Designing a minibinder against an ImmA/IrrE family metallo-endopeptidase

How can a small helical protein cover a surface of aromatic rings, prolines and aliphatic side chains while accommodating the polar groups among them? That is the problem posed by this site on an ImmA/IrrE family metallo-endopeptidase from Ligilactobacillus. All structures and binding outcomes here are computed, and none was measured in a laboratory.

Target sequence: MNFLNGLVNQIKVDVFYYSPMPVKGLYLPSYNVIFIDSSLNDNEQEQVLRHELLHCIEHRHSIGLYTATEAERLKMEAEANDFMLRETLMDYVTTNNIDVSEINPVVFLETQGLSLNFEARIKDIIKKEAGIQ

Starting binder: MTPAEETVEKLRAFVRRVKADSDSSDHDYEQADRLEDALDKYKSGEMSEKAFLFIVQDILQKFYESGSSRYDELLDILQ

Computed backbone of the complex, before any changes:
């Protein structure tokens, strides 16, 4: 949300919502434009925007254009990691019909082939999901 | 030349390739005509960049819907 909107404004990429689209999101680096499929729900649109903004940041870095600070880039990467961890966790829970509150974070990470550096983050995500049930 | 100007030149070359290719379908030729018209209006200032890009995206969608091999070719130019 606010971090993503702040980053969009800082790097001045134009975001357009349009439908139909052949893909969920499309980054056009020559025009500094992102198209997002307007038929997606709000959560999906946000996740598509995160993905395309990472492409935009990577492109700007590759051509030597540094408009985002390292702190902002790391914050965005952290948000993307949290999203990936949550999606992986909920897919695992659903597929195996498990109580999310009973998941051991270290065992989960090892089972999914994920870095143990994520232990603190996955613990927080499990706690949050267990409270929402 | 700016990246946007380079892309315009690539898009014009793309239009020429589609129109010159004897294997181009009527649909592909029609979309190339749309793109050429949009390019002309964009360069003259008659059409805004936003309006131009919406037309380009719609053309990309039309190639996708028809299963045209031009979808990948156009997408590569834009990215």
């Amino acid at each position: 949300m606010n971090f993503l909107n702040g980053l969009v404004n800082q790097i001045k990429v134009d975001v357009f919502y349009y439908s139909p689209m052949p893909v969920k999101g499309l980054y056009l680096p020559s025009y500094n434009v992102i198209f997002i499929d307007s038929s997606l729900n709000d959560n999906e649109q946000e996740q598509v925007l995160r993905h395309e903004l990472l492409h935009c940041i990577e492109h700007r870095h590759s051509i030597g254009l540094y408009t985002a600070t390292e702190a902002e880039r790391l914050k965005m990467e952290a948000e993307a990691n949290d999203f990936m961890l949550r999606e992986t966790l909920m897919d695992y829970v659903t597929t195996n019909n498990i109580d999310v509150s009973e998941i051991n974070p270290v065992v989960f990470l090892e089972t999914q082939g994920l870095s143990l550096n994520f232990e603190a983050r996955i613990k927080d995500i499990i706690k949050k999901e267990a409270g929402i049930q | 030349m700016t990246p946007a100007e380079e892309t315009v030149e690539k898009l014009r070359a793309f239009v020429r390739r589609v129109k010159a290719d004897s294997d181009s379908s009527d649909h592909d030729y029609e979309q190339a005509d749309r793109l050429e018209d949009a390019l002309d209006k964009y360069k003259s200032g008659e059409m805004s960049e936003k309006a131009f890009l919406f037309i380009v995206q719609d053309i990309l969608q039309k190639f996708y819907e028809s299963g045209s091999s031009r979808y990948d070719e156009l997408l590569d130019i834009l990215q």

Each candidate is made from and compared with the parent, the best design so far. Edited positions always belong to the binder.

Candidate 1. Problem: D58, in helix 3, hydrogen-bonds to target Y18. What does D58→Y do? Solution: The candidate is predicted to bind far more weakly and cannot be placed reliably on the target. A bulky ring probably cannot reproduce the short carboxylate's hydrogen bond. D58 stays.

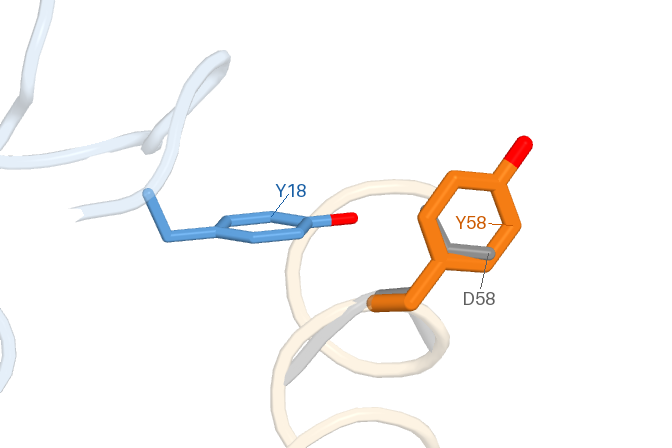
D58→Y is overlaid on the parent's pose near target Y18, with the old side chain gray, the new one orange and target residues blue. Here and below, any dashes link polar atoms that lie close in one sampled model; some don't hold up in repeat predictions, and the text doesn't count them.

Candidate 2. Problem: Y71, in helix 4, rests against target P22. How does Y71→I fare? Solution: Predicted binding is about the same, so the parent stays. Isoleucine also contacts P22, suggesting that nonpolar bulk serves here with or without a ring.

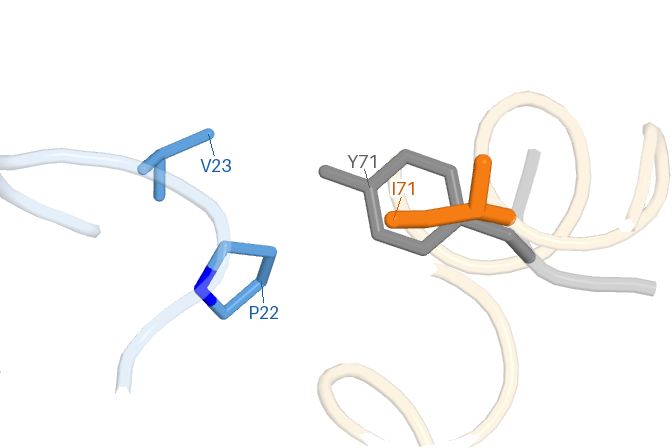
Y71→I is shown beside target P22 and V23.

Candidate 3. Problem: In helix 3, F54 lies against target F16, Y18 and F35, while E65 grazes target P20. What follows from F54→N + E65→R? Solution: The pair is predicted to impair binding greatly and is dropped. No dependable complex emerges. Small, polar asparagine would probably cover the aromatic cluster poorly, though the charge reversal at 65 may contribute.

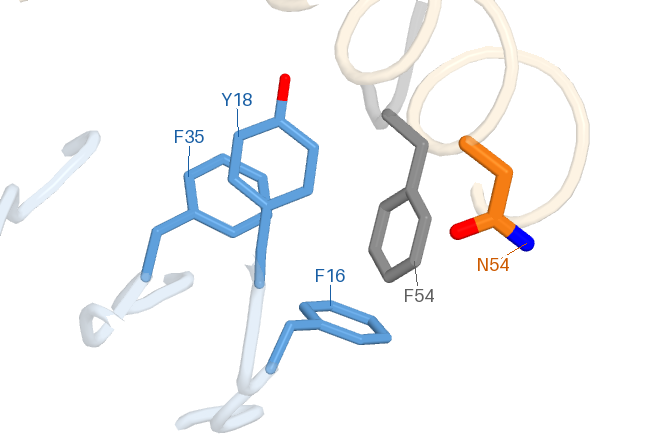
F54→N is shown with target F16, Y18 and F35.

Candidate 4. Problem: D58→I puts a branched hydrocarbon in place of the hydrogen-bond partner of target Y18. What happens? Solution: Binding is predicted to be far weaker, and the edit is discarded. The binder's placement becomes uncertain. Isoleucine's side chain cannot accept a hydrogen bond, which may explain the loss.

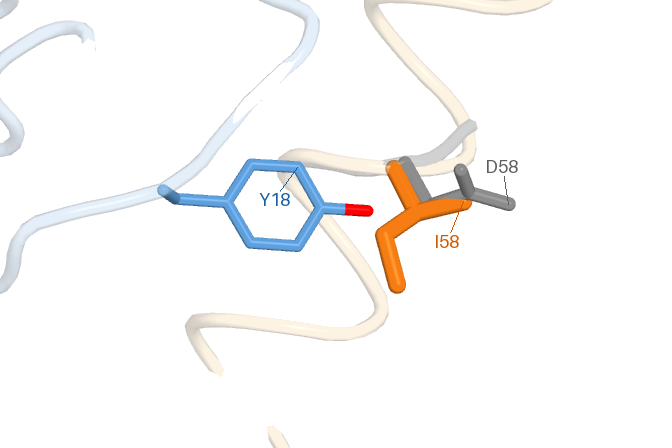
D58→I is overlaid on the parent's pose beside target Y18.

Candidate 5. Problem: E49, in helix 3, contacts target Y31, and L78, in helix 4, brushes target L28 and P29. What does E49→Y + L78→I do? Solution: This candidate is predicted to bind more weakly, so the parent stands. Without a trustworthy model of its contacts, the loss cannot be traced to either edit.

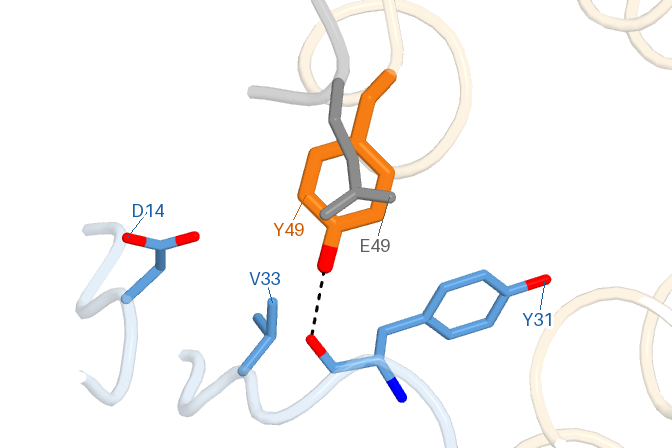
E49→Y is shown near target D14, Y31 and V33.

Candidate 6. Problem: L11, in helix 1, has no consistent target contact, whereas F54 meets target F16, Y18 and F35. How does L11→K + F54→A fare? Solution: The edits are predicted to impair binding and are not kept. The binding arrangement is unresolved. Alanine probably leaves the aromatic cluster uncovered, but lysine could also disturb the binder's fold.

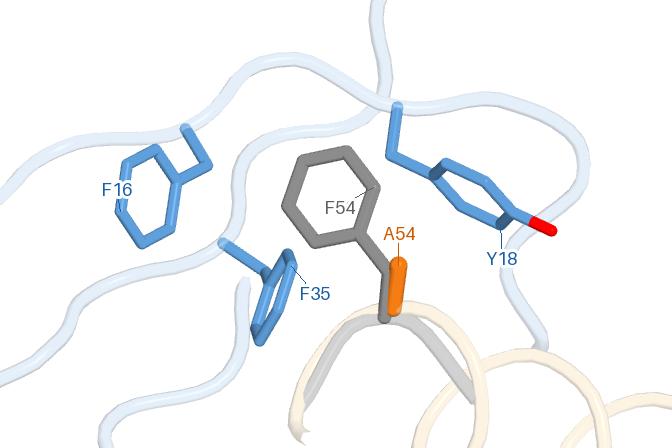
F54→A is overlaid on the parent's pose with target F16, Y18 and F35.

Candidate 7. Problem: P3, in helix 1, touches target S30, and D58 hydrogen-bonds to target Y18. What comes of P3→F + D58→L? Solution: The candidate is predicted to bind much more weakly and is set aside. It has no reliable docked position. Losing aspartate is a plausible cause, given the single edits at 58, while the effect of F3 is unknown.

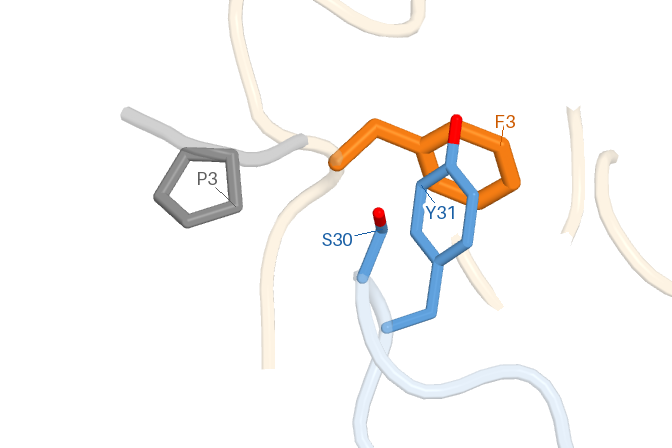
P3→F is overlaid on the parent's pose near target S30 and Y31.

Candidate 8. Problem: F52, in helix 3, only skims target Y31. What does F52→Y change? Solution: The edit is predicted to improve binding and enters the parent. Y52 presses against target Y31 and hydrogen-bonds to it, while binder E49 loses its packing there. The added hydroxyl likely secures a previously marginal ring contact.

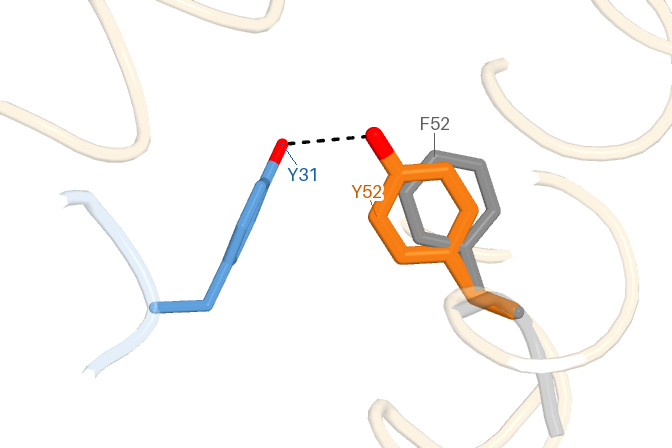
F52→Y is shown beside target Y31.

Candidate 9. Problem: A4, in helix 1, sits against target Y31, and L75, in helix 4, just reaches target L26. What about A4→S + L75→S? Solution: Far weaker binding is predicted, and neither edit is kept. The complex cannot be modelled with confidence. Serine may suit these nonpolar contacts poorly, or losing leucine may loosen the helical bundle.

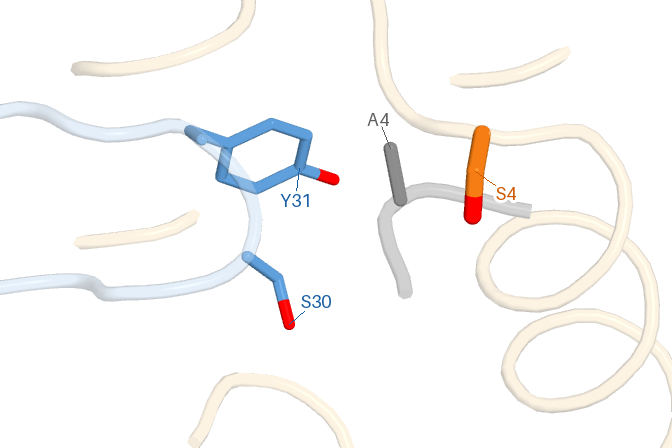
A4→S is shown with target S30 and Y31.

Candidate 10. Problem: E49 now only grazes target Y31. Q57, also in helix 3, contacts target Y18 and F35 and hydrogen-bonds to the backbone of target P20. What does E49→Y + Q57→I do? Solution: The candidate is predicted to bind far more tightly and becomes the parent. Y49 lies against target Y31 and V33 and hydrogen-bonds to the Y31 backbone. I57 keeps the Y18 and F35 contacts without the hydrogen bond, and binder L75 now packs against target L26. Better nonpolar coverage is a likely reason, but neither edit can take sole credit. E49→Y also appears in candidate 5, so its partner edit or the presence of Y52 seems to matter.

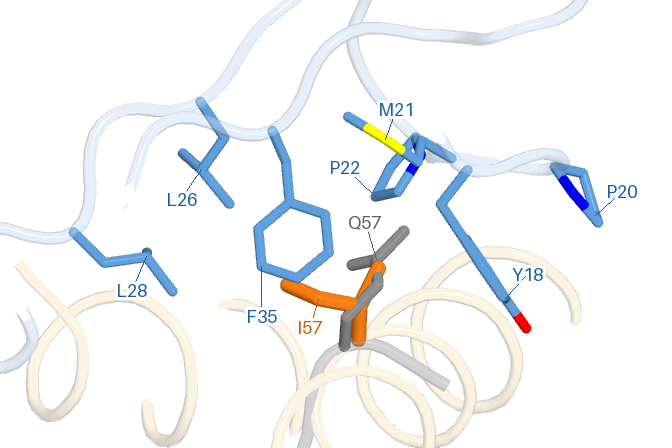
Q57→I is shown among target Y18, P20, M21, P22, L26, L28 and F35.

Candidate 11. Problem: Y52 touches and hydrogen-bonds to target Y31, while Q61, in helix 3, lies along target P20, M21 and P22. How does Y52→K + Q61→R fare? Solution: The pair is predicted to impair binding severely and is rejected. Both new residues retain their packing partners, but K52 lacks the hydrogen bond. Binder P3 and A4 lose their contacts, and T7 loses its bond to target S30. That serine instead bonds to the backbones of binder I77 and L78, and binder I57 reaches target P22. The binder appears to shift, perhaps because the tyrosine anchor is gone, although R61 may contribute.

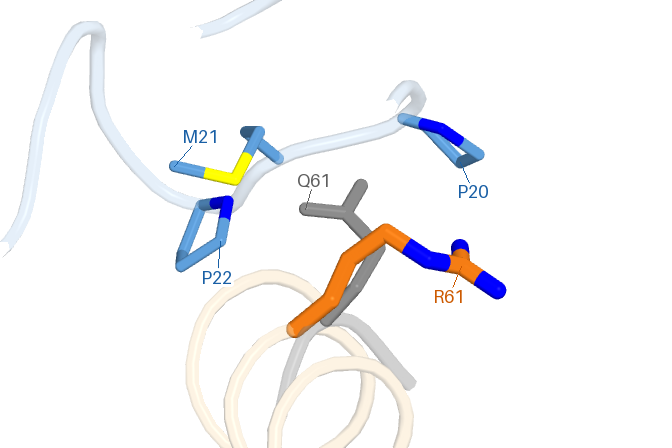
Q61→R is shown beside target P20, M21 and P22.

Candidate 12. Problem: Y42, in helix 2, makes no lasting target contact. What is the effect of Y42→A? Solution: Predicted binding hardly changes, and the parent is retained. A42 is likewise away from the target, which probably explains the tolerance, although binder Y49 loses contact with target V33.

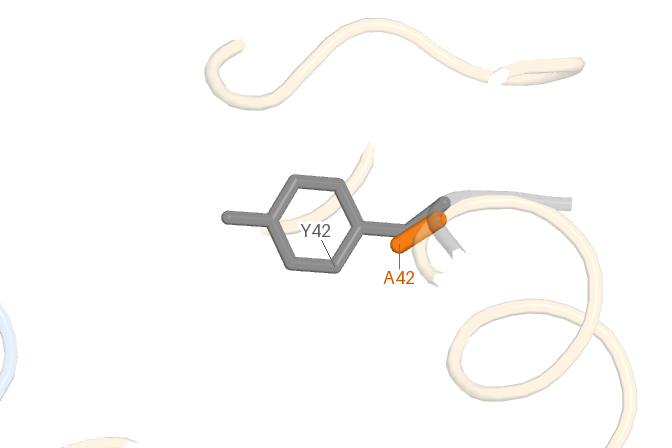
Y42→A is shown with no target residue close enough to draw.

Candidate 13. Problem: T7, in helix 1, hydrogen-bonds to target S30 and touches target Y31, while D58 bonds to target Y18. What follows from T7→Y + D58→V? Solution: The candidate is predicted to bind far more weakly and is dropped. No credible placement is found. The result fits the other replacements of D58, though a large ring at 7 might also crowd the interface.

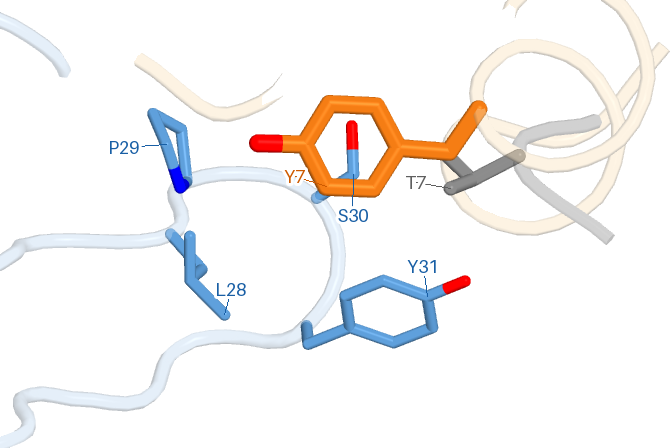
T7→Y is shown with target L28, P29, S30 and Y31.

Candidate 14. Problem: I57 rests on target Y18 and F35. What does I57→M do? Solution: Binding is predicted to be about equal, so I57 stays. Methionine keeps both contacts and also reaches target M21 and L26, while binder Q61 loses contact with target P22. That loss, or the cost of ordering a flexible side chain, may offset the extra reach.

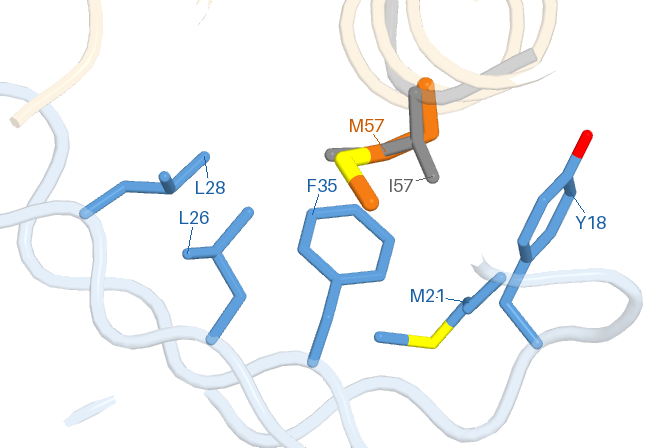
I57→M is shown among target Y18, M21, L26, L28 and F35.

Candidate 15. Problem: P3 touches target S30, and binder loop residue S24 has no regular target contact. How does P3→A + S24→A fare? Solution: The pair leaves predicted binding essentially unchanged and is not carried forward. A3 still meets S30, suggesting that this contact does not need proline's ring.

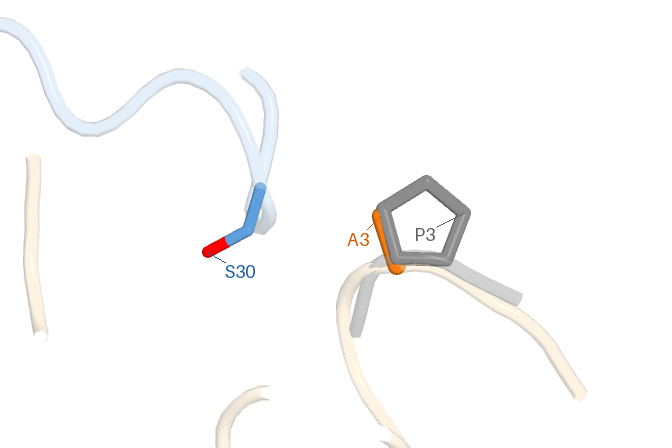
P3→A is shown beside target S30.

Candidate 16. Problem: In helix 1, V8 lightly brushes target Y31, and A20 has no persistent target contact. What does V8→A + A20→S do? Solution: The candidate is predicted to bind more tightly, and both edits are kept. A8 still only brushes Y31 and S20 gains no target partner, so their contacts do not explain the gain.

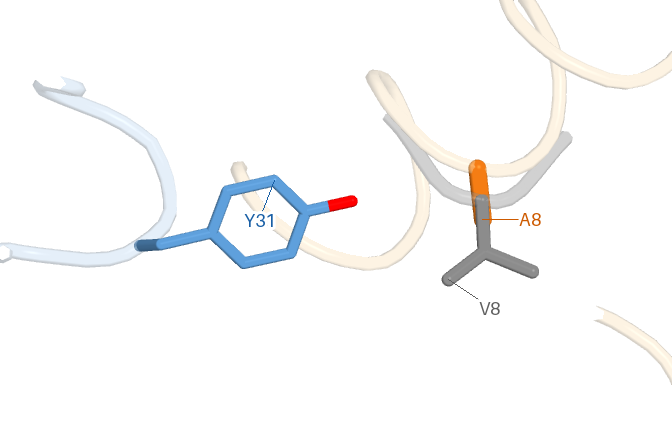
V8→A is shown near target Y31.

The best design overall is candidate 16, carrying V8→A + A20→S + E49→Y + F52→Y + Q57→I. It is predicted to bind far more tightly than the starting binder, with a confidently modelled interface.

Final binder: MTPAEETAEKLRAFVRRVKSDSDSSDHDYEQADRLEDALDKYKSGEMSYKAYLFIVIDILQKFYESGSSRYDELLDILQ

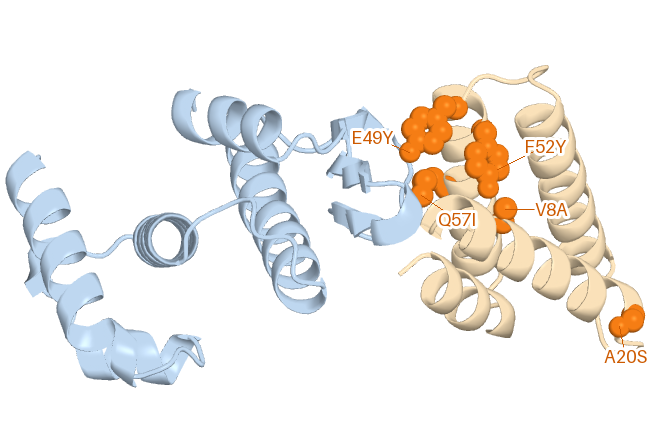
The final complex shows the target in pale blue and the binder in pale orange, with side chains that differ from the start as orange spheres.

The predictions favor an interface built mainly on binder helix 3. They favor tyrosines at 49 and 52, which combine ring packing with hydrogen bonds to target Y31, although only the benefit of Y52 is isolated. Nonpolar L53, F54 and I57 together cover target F16, Y18, Y31, V33 and F35, and methionine serves about as well at 57. Binder P3, A4 and T7 meet target S30 and Y31, binder L60, Q61, Y64 and Y71 gather around target P22, and binder L75 and Q79 touch target L26. Alanine is tolerated at 3 and isoleucine at 71.

The predictions also favor keeping aspartate at 58. Every candidate with an aromatic or aliphatic replacement is predicted to bind far more weakly, even though the bond to target Y18 is not among the final model's steady contacts. With less certainty, since the edits come in pairs, they argue against small residues at 54, serines at 4 and 75, and positive side chains at 52 and 61.